User: The target is guanylate kinase from Eubacteriales.
Target sequence: MKKGSLIVLSGPSGSGKGTVVGELVKNSDFCVSVSATTRSPRDGEKEGVNYFFKTKEEFIALIDNNELIEYAEYLGNFYGTPSKFVEEKRNEGKNVILEIEVVGAKNIKDKCPDATMIFLLPPSMSVLKERLQGRGTESPEQIKNRLERAKEELTYIGNYEHFVVNDDLNTTVNTIFNIIKGE
Starting binder: SVEEMLKEAKEILERLDKLLEMVKELKEEYEKNPPKNPILIENPEKSFKWFSEFKDYVLEMEREVKALQ

Structure prediction before any mutation:
Amino acid sequence: MKKGSLIVLSGPSGSGKGTVVGELVKNSDFCVSVSATTRSPRDGEKEGVNYFFKTKEEFIALIDNNELIEYAEYLGNFYGTPSKFVEEKRNEGKNVILEIEVVGAKNIKDKCPDATMIFLLPPSMSVLKERLQGRGTESPEQIKNRLERAKEELTYIGNYEHFVVNDDLNTTVNTIFNIIKGE
Amino acid sequence: SVEEMLKEAKEILERLDKLLEMVKELKEEYEKNPPKNPILIENPEKSFKWFSEFKDYVLEMEREVKALQ
């Protein structure tokens, strides 16, 4: 029985990452790992569905007990990937998707070199361009800020193996299926 | 400073060139050993275009910075 793949899927806001994951898990060969976080739930989020919501103390206990494959701080909160679920599902032959941010993704690749690293790109550069540009007239300070943001975006995407432009959902999902199969 | 911004632009362009080369290598591998499903052939072309547009955007910013001198 072949062990299932570990898939890291990242992408900026506007890339359609959540929709792509939702389609992928309709295939019974795929499942998504639910991360642990110290962030408070937002409206509509449910325990064990969106995240395992932990206190800081509970999160530290997860770290101390080696219950996380990786963890990272993002915007003042910790996020981590529980190891038990991932190990169990991969041993069942299921492909496990980690929908995580780029810092956590790097940590996964360092610990699990066989992970498949996919970066989802929005349909066009215009979406990224809006993110990088501020409102108003270009001043020297605004150009500097745009360059710094562009550099930040590129710092992490160099760690990914596959770049998938999410233009047509079905095409994107099938492309990812075939990337996994070709491993 | 303008000098610092030009250095930043050069670093960004170097990273984009590495990404473009990686995507180009994938395109060449698919040409040499075509995947069974042709959907995989289209994707490296799309991502190459995407990163090329990003490079063009950064080159535009570099020109704007040079104009400040």
């Amino acid at each position: 029985m072949k062990k299932g793949s570990l898939i890291v899927l990242s992408g900026p806001s506007g890339s359609g990452k959540g929709t792509v994951v939702g389609e992928l898990v309709k295939n019974s060969d795929f499942c998504v790992s639910v991360s642990a976080t110290t962030r408070s739930p937002r409206d509509g989020e449910k325990e064990g569905v969106n995240y395992f919501f932990k206190t800081k103390e509970e999160f530290i206990a997860l770290i101390d007990n080696n219950e996380l494959i990786e963890y990272a701080e993002y915007l003042g909160n910790f996020y981590g990937t529980p190891s038990k679920f991932v190990e169990e599902k991969r041993n069942e032959g299921k492909n496990v998707i980690l929908e995580i941010e780029v810092v956590g993704a790097k940590n996964i690749k360092d610990k699990c070199p066989d992970a498949t690293m996919i970066f989802l790109l929005p349909p066009s550069m215009s979406v990224l361009k809006e993110r990088l540009q501020g409102r108003g007239t270009e001043s020297p300070e605004q150009i500097k800020n745009r360059l710094e943001r562009a550099k930040e975006e590129l710092t992490y995407i160099g760690n990914y193996e596959h770049f998938v432009v999410n233009d047509d959902l079905n095409t994107t999902v099938n492309t990812i299926f075939n990337i996994i199969k070709g491993e | 400073s303008v000098e610092e911004m030009l250095k930043e632009a050069k670093e960004i362009l170097e990273r984009l060139d590495k990404l473009l080369e990686m995507v180009k290598e994938l395109k060449e591998e698919y040409e040499k050993n075509p995947p069974k499903n042709p959907i995989l052939i289209e994707n490296p072309e799309k991502s190459f275009k995407w990163f090329s547009e990003f490079k063009d955007y950064v080159l535009e910013m570099e020109r704007e910075v040079k104009a400040l001198q």
Every structure and outcome discussed here is a model's prediction, not a laboratory result. Step 1 is N37Q + L40T + E64Q. In the baseline, N37, in the loop before helix 2, packs against the target's N178. L40, early in helix 2, covers T175, N178 and I179, and E64, near that helix's end, forms a salt bridge with R146. Hypothetically, would these substitutions make the binder worse at binding the target or better?

Advisor: Worse, and by a wide margin, in the prediction. The model finds no reliable pose for the variant, so its new contacts can't be read. One possible reason is that L40T puts a smaller, more polar side chain where leucine packed. The three changes came together, so none can be singled out. The baseline stays as it was.

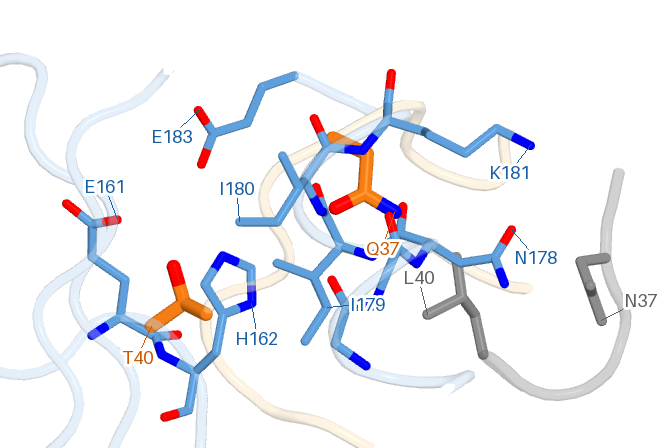
Close-up of L40T and N37Q, laid onto the earlier design's pose, near target residues N178 and I179, with old side chains gray, new ones orange and the target's residues blue. Each close-up shows one of several predicted models, with close polar atoms joined by dashes; the text follows the consensus of the predictions, so the two can differ.

User: Step 2 is E11Y + N37D + F54L. E11, in helix 1, has a salt bridge with the target's K151, and N37 packs on N178. F54, in the middle of helix 2, sits among M125, L128, A150 and L154. Do these substitutions improve binding, or are they a liability?

Advisor: They're a predicted liability; the variant ranks worse. Y11 still packs on K151 but loses the salt bridge, D37 has no steady contact, and L54 keeps M125, L128 and L154 but loses A150. Leucine is smaller than phenylalanine and has no ring, which may leave that pocket less well filled. The step doesn't separate the three effects, and the baseline is unchanged.

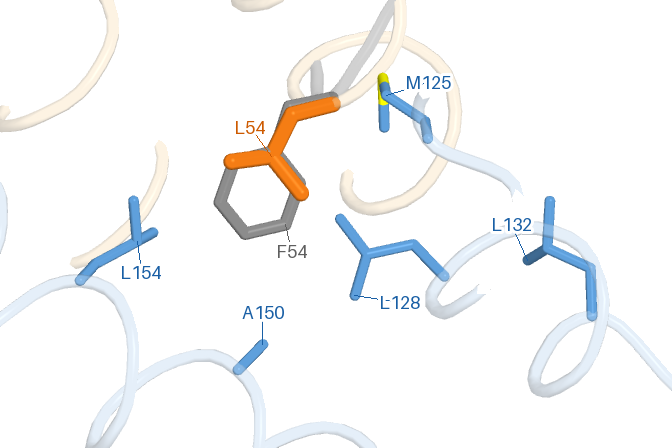
Close-up of F54L beside target residues M125, L128, A150 and L154.

User: Step 3 is L19V + S47N + Y57L. L19, in helix 1, packs on the target's I157 and F163. S47, in helix 2, only grazes L121, F163 and V165. Y57, further along helix 2, packs on M125, K129, L132 and Q133 and hydrogen-bonds to R146. Is this likely to make the binder stickier toward the target?

Advisor: No, predicted stickiness is about the same. V19 keeps F163 but drops I157, and L57 keeps only K129 and L132. Against that, N47's side chain gains a hydrogen bond to the backbone of F163, and K46 gains a salt bridge with D167. Gains and losses may roughly cancel. The baseline doesn't change.

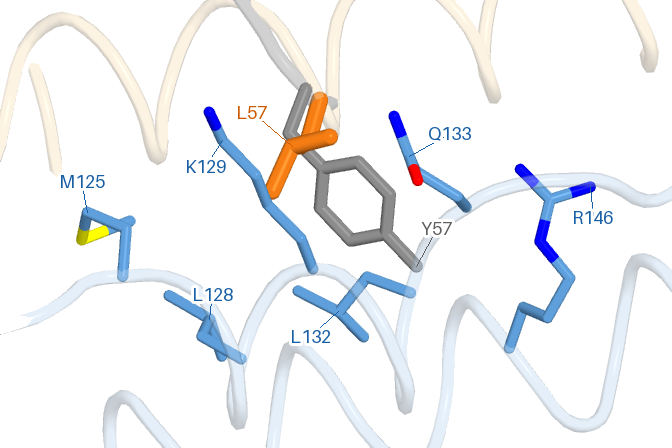
Close-up of Y57L near target residues M125, K129, L132, Q133 and R146.

User: Step 4 is I12E + R15M + W50F. In helix 1, I12 packs on the target's L147 and K151, and R15 on L154. In helix 2, W50 covers L121, P122, S124, M125, L128 and V165, and its side chain hydrogen-bonds to the backbone of P122. Please excuse the basic question, but what does this do to affinity for the target?

Advisor: It reduces it greatly, according to the prediction. No trustworthy pose emerges, so the replacements' contacts are unknown. I12E may be part of the trouble, since it sets a charged side chain against the hydrophobic L147, but the step can't isolate it. The baseline stands.

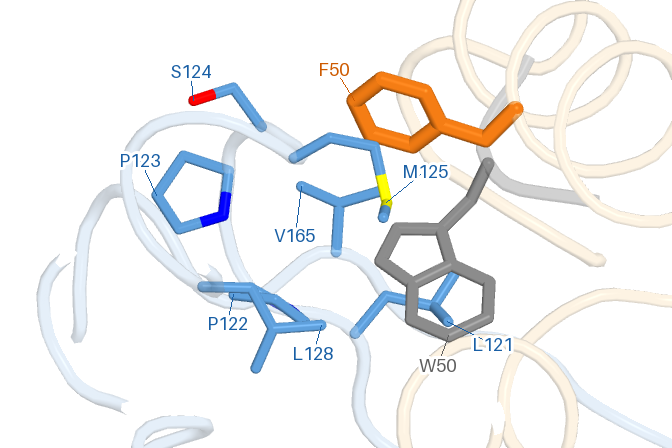
Close-up of W50F beside target residues L121, P122, M125 and L128.

User: Step 5 is a single substitution, Y57M, at the helix 2 position that touches the target's M125, K129, L132, Q133 and R146. Tell me whether it affects how the binder binds the target.

Advisor: It seems to: predicted binding improves. M57 gives up M125 and the hydrogen bond to R146, but packs on L128, K129, L132 and Q133. Methionine's flexible, hydrophobic side chain may suit the leucines here. Elsewhere, K46 gains a salt bridge with D167, while E11 loses its own with K151. Y57M joins the baseline.

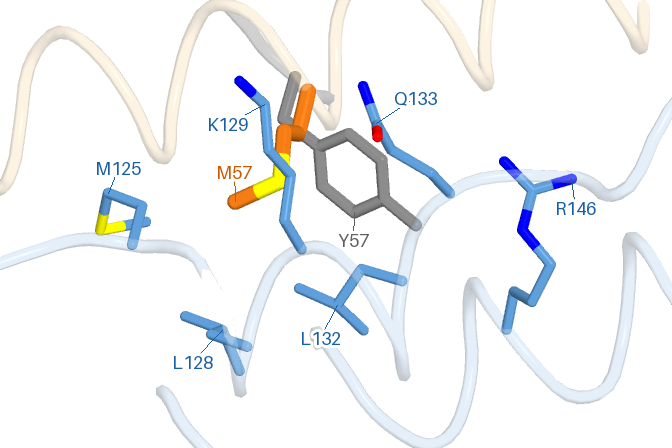
Close-up of Y57M near target residues L128, K129, L132, Q133 and R146.

User: Step 6 is I39V + S47T + V65A, all in helix 2. In the new baseline, I39 packs on the target's T171, S47's side chain hydrogen-bonds to the backbone of F163, and V65 lightly touches I143 and L147. Hypothetically, would this make the binder worse at binding the target or better?

Advisor: Much worse, the model predicts. V39 only grazes T171, T47 packs on F163 without the hydrogen bond, and A65 keeps just a light touch on I143. M5 and E64 both gain packing on I143. These shifts are too modest to explain so large a drop, and no single substitution can be blamed. The baseline is kept.

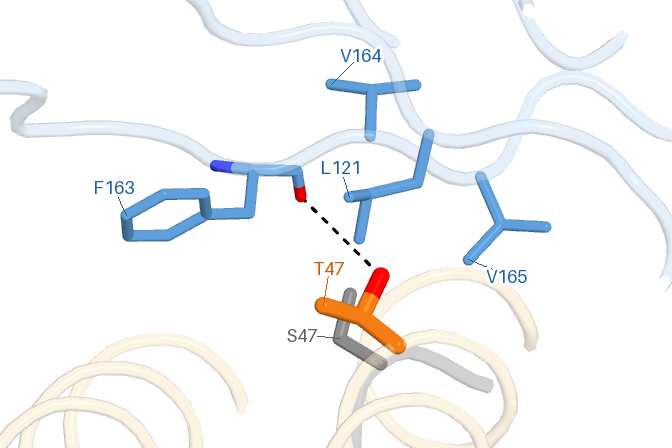
Close-up of S47T beside target residues L121, F163 and V165.

User: Step 7 is M5K + S47L + E60Q. M5, near the start of helix 1, packs on the target's K144 and L147. S47 hydrogen-bonds to the backbone of F163, and E60, in helix 2, has no steady contact. Does this improve binding, or is it a liability?

Advisor: It's a liability, and a large one, in the prediction. The variant's pose is too uncertain to show what the new residues touch. M5K may contribute, because it places a positive charge near the target's own positive K144. That remains a guess while three changes are combined. The baseline remains.

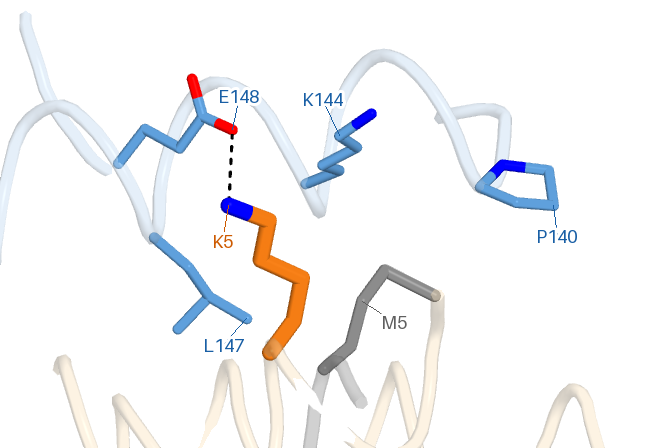
Close-up of M5K near target residues K144 and L147.

User: Step 8 is A9R + N43K + K46L. A9, in helix 1, lightly touches the target's L147. In helix 2, N43's side chain hydrogen-bonds to the backbone of F163 and packs on V164 and T175, while K46 packs on V165 and pairs with D167. Is this likely to make the binder stickier toward the target?

Advisor: No, it's likely far less sticky, by prediction. Again the model can't place the variant with confidence. K46L removes the positive charge that faced D167, which may hurt, though A9R and N43K could matter as much. The baseline is untouched.

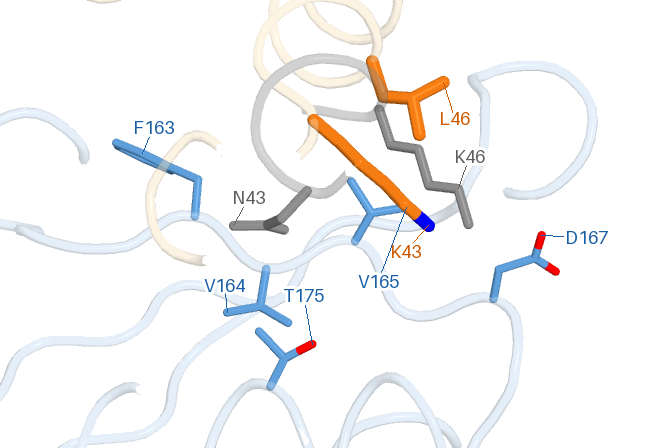
Close-up of N43K and K46L beside target residues F163, V164, D167 and T175.

User: Step 9 is M22R + W50F + M57Y. M22, at the end of helix 1, packs on the target's F163. W50 covers L121, P122, M125 and L128 and hydrogen-bonds to P122's backbone. M57 packs on L128, K129, L132 and Q133. Please excuse another basic question, but what does this do to affinity?

Advisor: It leaves predicted affinity about where it was. R22's side chain gains hydrogen bonds to the backbone of G158 and Y160. F50 keeps the packing and adds S124, but loses the hydrogen bond. Y57 trades L128 for M125. The new polar contacts may offset the one lost at position 50. None of this is carried forward.

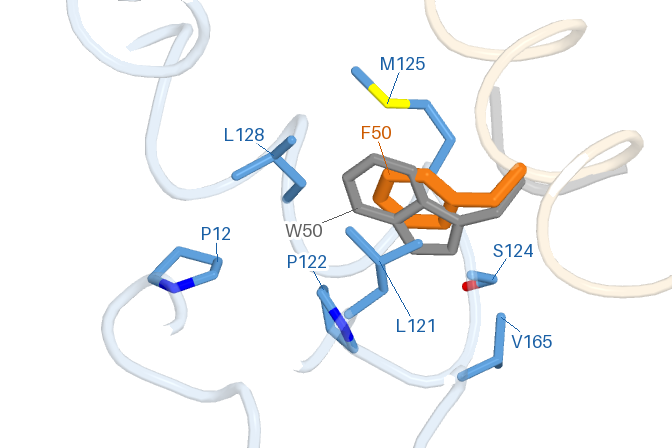
Close-up of W50F near target residues L121, P122, S124, M125 and L128.

User: Step 10 is E11D alone. In this baseline, E11, in helix 1, has no steady contact with the target. Tell me whether it affects how the binder binds.

Advisor: It doesn't appear to; the prediction is about the same. D11 has no steady contact either, and the only listed loss is I12's packing on A150. Both residues are negatively charged, so a small effect is unsurprising. The baseline keeps E11.

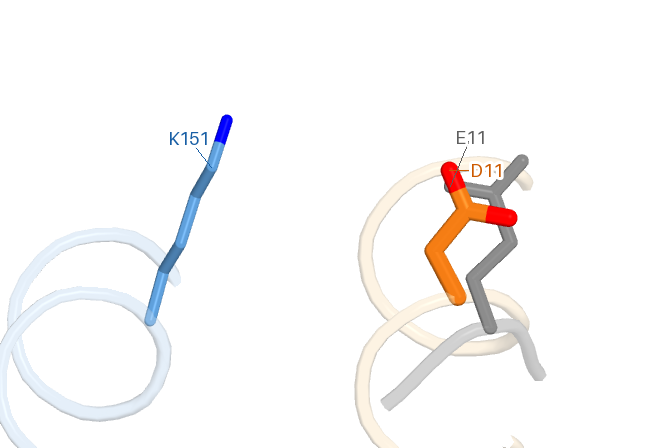
Close-up of E11D near target residue K151.

User: Step 11 is E8L + M22R + S47T. E8, in helix 1, has a salt bridge with the target's K151. M22 packs on F163, and S47 hydrogen-bonds to F163's backbone. Hypothetically, would this make the binder worse at binding the target or better?

Advisor: Better, in the model's estimate. L8 packs on L147, E148 and K151, R22's side chain hydrogen-bonds to the backbone of E161, and T47 only grazes L121, F163 and V165. E11 regains its salt bridge with K151. E8L may help by offering L147 a hydrophobic partner, but the credit is shared. All three substitutions enter the baseline.

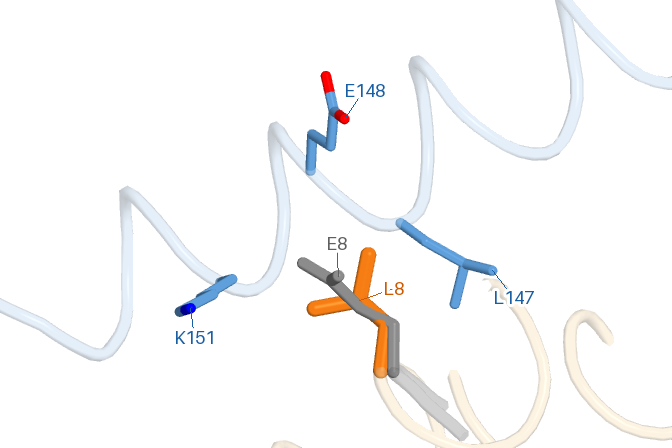
Close-up of E8L beside target residues L147, E148 and K151.

User: Step 12 is N43L + F51R + E53L, all in helix 2. N43's side chain hydrogen-bonds to the backbone of the target's F163 and V165 and packs on V164 and T175. F51 packs on L121, I157 and F163, and E53 on M125. Does this improve binding, or is it a liability?

Advisor: It's a severe liability, as predicted. No dependable pose is available to show new contacts. F51R would set a positive charge against a hydrophobic patch, a plausible cause, but N43L also removes a side chain that was hydrogen-bonding. The baseline holds.

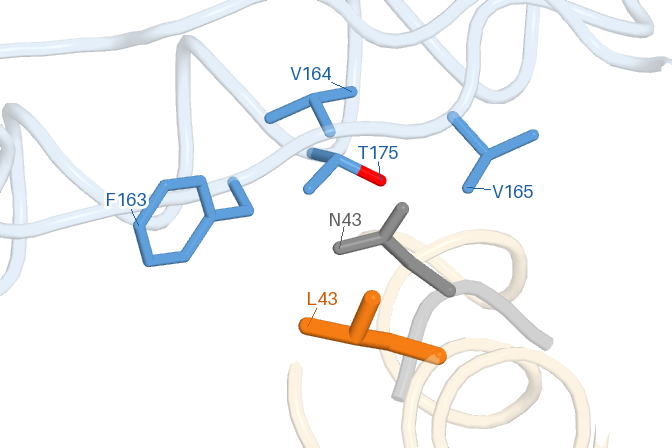
Close-up of N43L, laid onto the earlier design's pose, near target residues F163, V164, V165 and T175.

User: Step 13 is I12A + R15M + M61L. In helix 1, I12 packs on the target's L147, A150, K151 and L154, and R15 hydrogen-bonds to T155. M61, late in helix 2, packs on R146 and L147. Is this likely to make the binder stickier toward the target?

Advisor: Yes, likely stickier, by prediction. A12 barely reaches L154, M15 packs on K151 and L154, and L61 keeps R146 and L147. E64 loses its salt bridge with R146. M15's hydrophobic contact with L154 may outweigh what I12A gives up, though the step doesn't prove it. All three changes are carried forward.

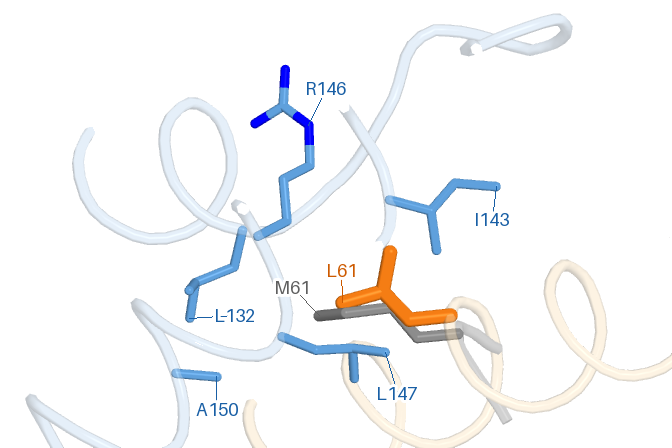
Close-up of M61L beside target residues R146 and L147.

User: Step 14 tests W50F on its own. W50 still packs on the target's L121, P122, M125 and L128 and hydrogen-bonds to P122's backbone. What does the substitution do to affinity?

Advisor: It reduces it, the model predicts. F50 keeps all four packing partners and adds S124, but phenylalanine can't form tryptophan's side-chain hydrogen bond. That may be the cost, although R22 also loses its hydrogen bonds to the backbone of Y160 and E161. The baseline keeps W50.

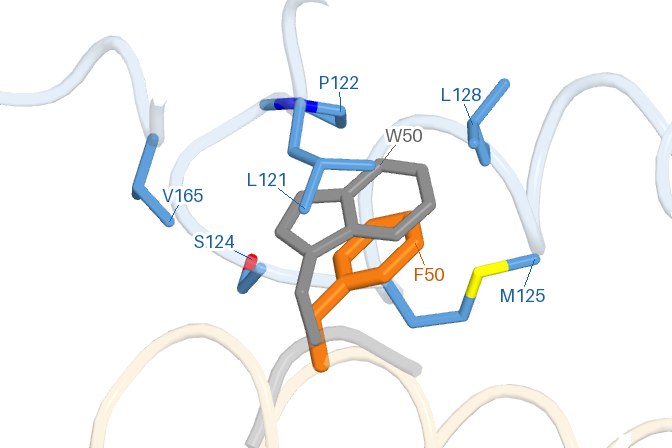
Close-up of W50F alone, near target residues L121, P122, S124, M125 and L128.

User: Step 15 is N37D + W50F + M57Y. N37 packs on and hydrogen-bonds to the target's N178. W50 has the contacts just described, and M57 packs on M125, L128, K129 and L132. Tell me whether this affects how the binder binds the target.

Advisor: It seems to: predicted binding improves. D37 only grazes N174, F50 packs as it did in step 14, and Y57 packs on M125, K129, L132 and Q133. E53's side chain gains a hydrogen bond to M125's backbone. Since W50F alone ranked worse, the gain must depend on N37D, M57Y or the combination. Y57's added contact with Q133 may help. All three substitutions join the baseline.

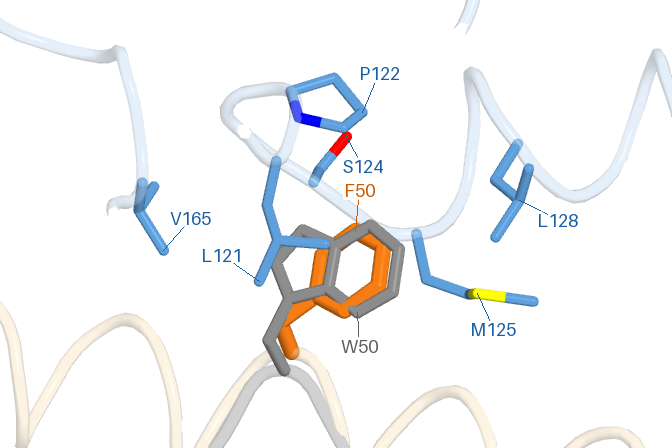
Close-up of W50F, made alongside N37D and M57Y, near target residues L121, P122, S124, M125 and L128.

User: Step 16 is L19I + R22M + Y57L. L19 packs on the target's I157 and F163. R22's side chain hydrogen-bonds to the backbone of Y160 and E161 and packs on F163. Y57 packs on M125, K129, L132 and Q133. Hypothetically, would this make the binder worse at binding the target or better?

Advisor: Worse, by prediction. I19 only grazes L154 and I157, M22 keeps F163 alone, and L57 keeps K129 and Q133. Methionine can't replace arginine's hydrogen bonds, which may explain part of the loss, but all three positions lose contacts. The baseline is unchanged.

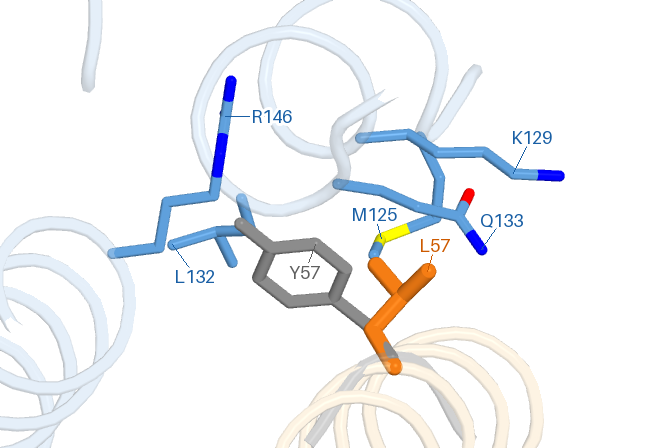
Close-up of Y57L near target residues M125, K129, L132 and Q133.

User: Which design ends up best, and what does this target want from a binder?

Advisor: The step 15 design ranks best, and is predicted to be far better than the start. It carries E8L + I12A + R15M + M22R + N37D + S47T + W50F + M61L, with position 57 back to tyrosine.
Final sequence: SVEEMLKLAKEALEMLDKLLERVKELKEEYEKNPPKDPILIENPEKTFKFFSEFKDYVLELEREVKALQ

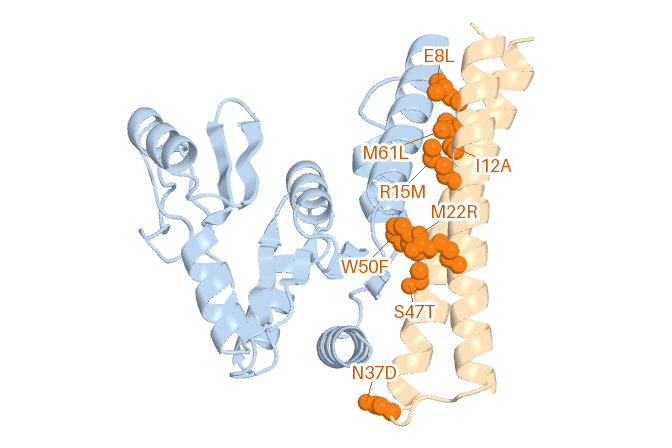
The whole final complex, with the target pale blue, the binder pale orange, and side chains that differ from the start shown as orange spheres.

The predictions favor two helices with a hydrophobic core and polar contacts around it. In helix 2, F50, F51 and F54 pack on a surface that includes L121, M125, L128 and L154; in helix 1, L8, M15, L16 and L19 cover L147, L154, I157 and F163. Large hydrophobic side chains suit these positions, and a charge at 51 looks risky, though F51R was only tried in company.

Around that core, N43 and R22 use their side chains to hydrogen-bond to the target's backbone, while E11 and K46 pair with K151 and D167. Both variants that replaced N43 ranked far worse, always with other changes, so keeping it is the cautious choice. E11 tolerates aspartate, at least when its salt bridge is absent.

Context matters too. Methionine helped at 57 early on, yet tyrosine returned in the best design, and W50F ranked worse alone but belongs to that design. The predictions favor testing such positions again as their surroundings change, and avoiding swaps that strip out hydrophobic packing or backbone hydrogen bonds without replacing them.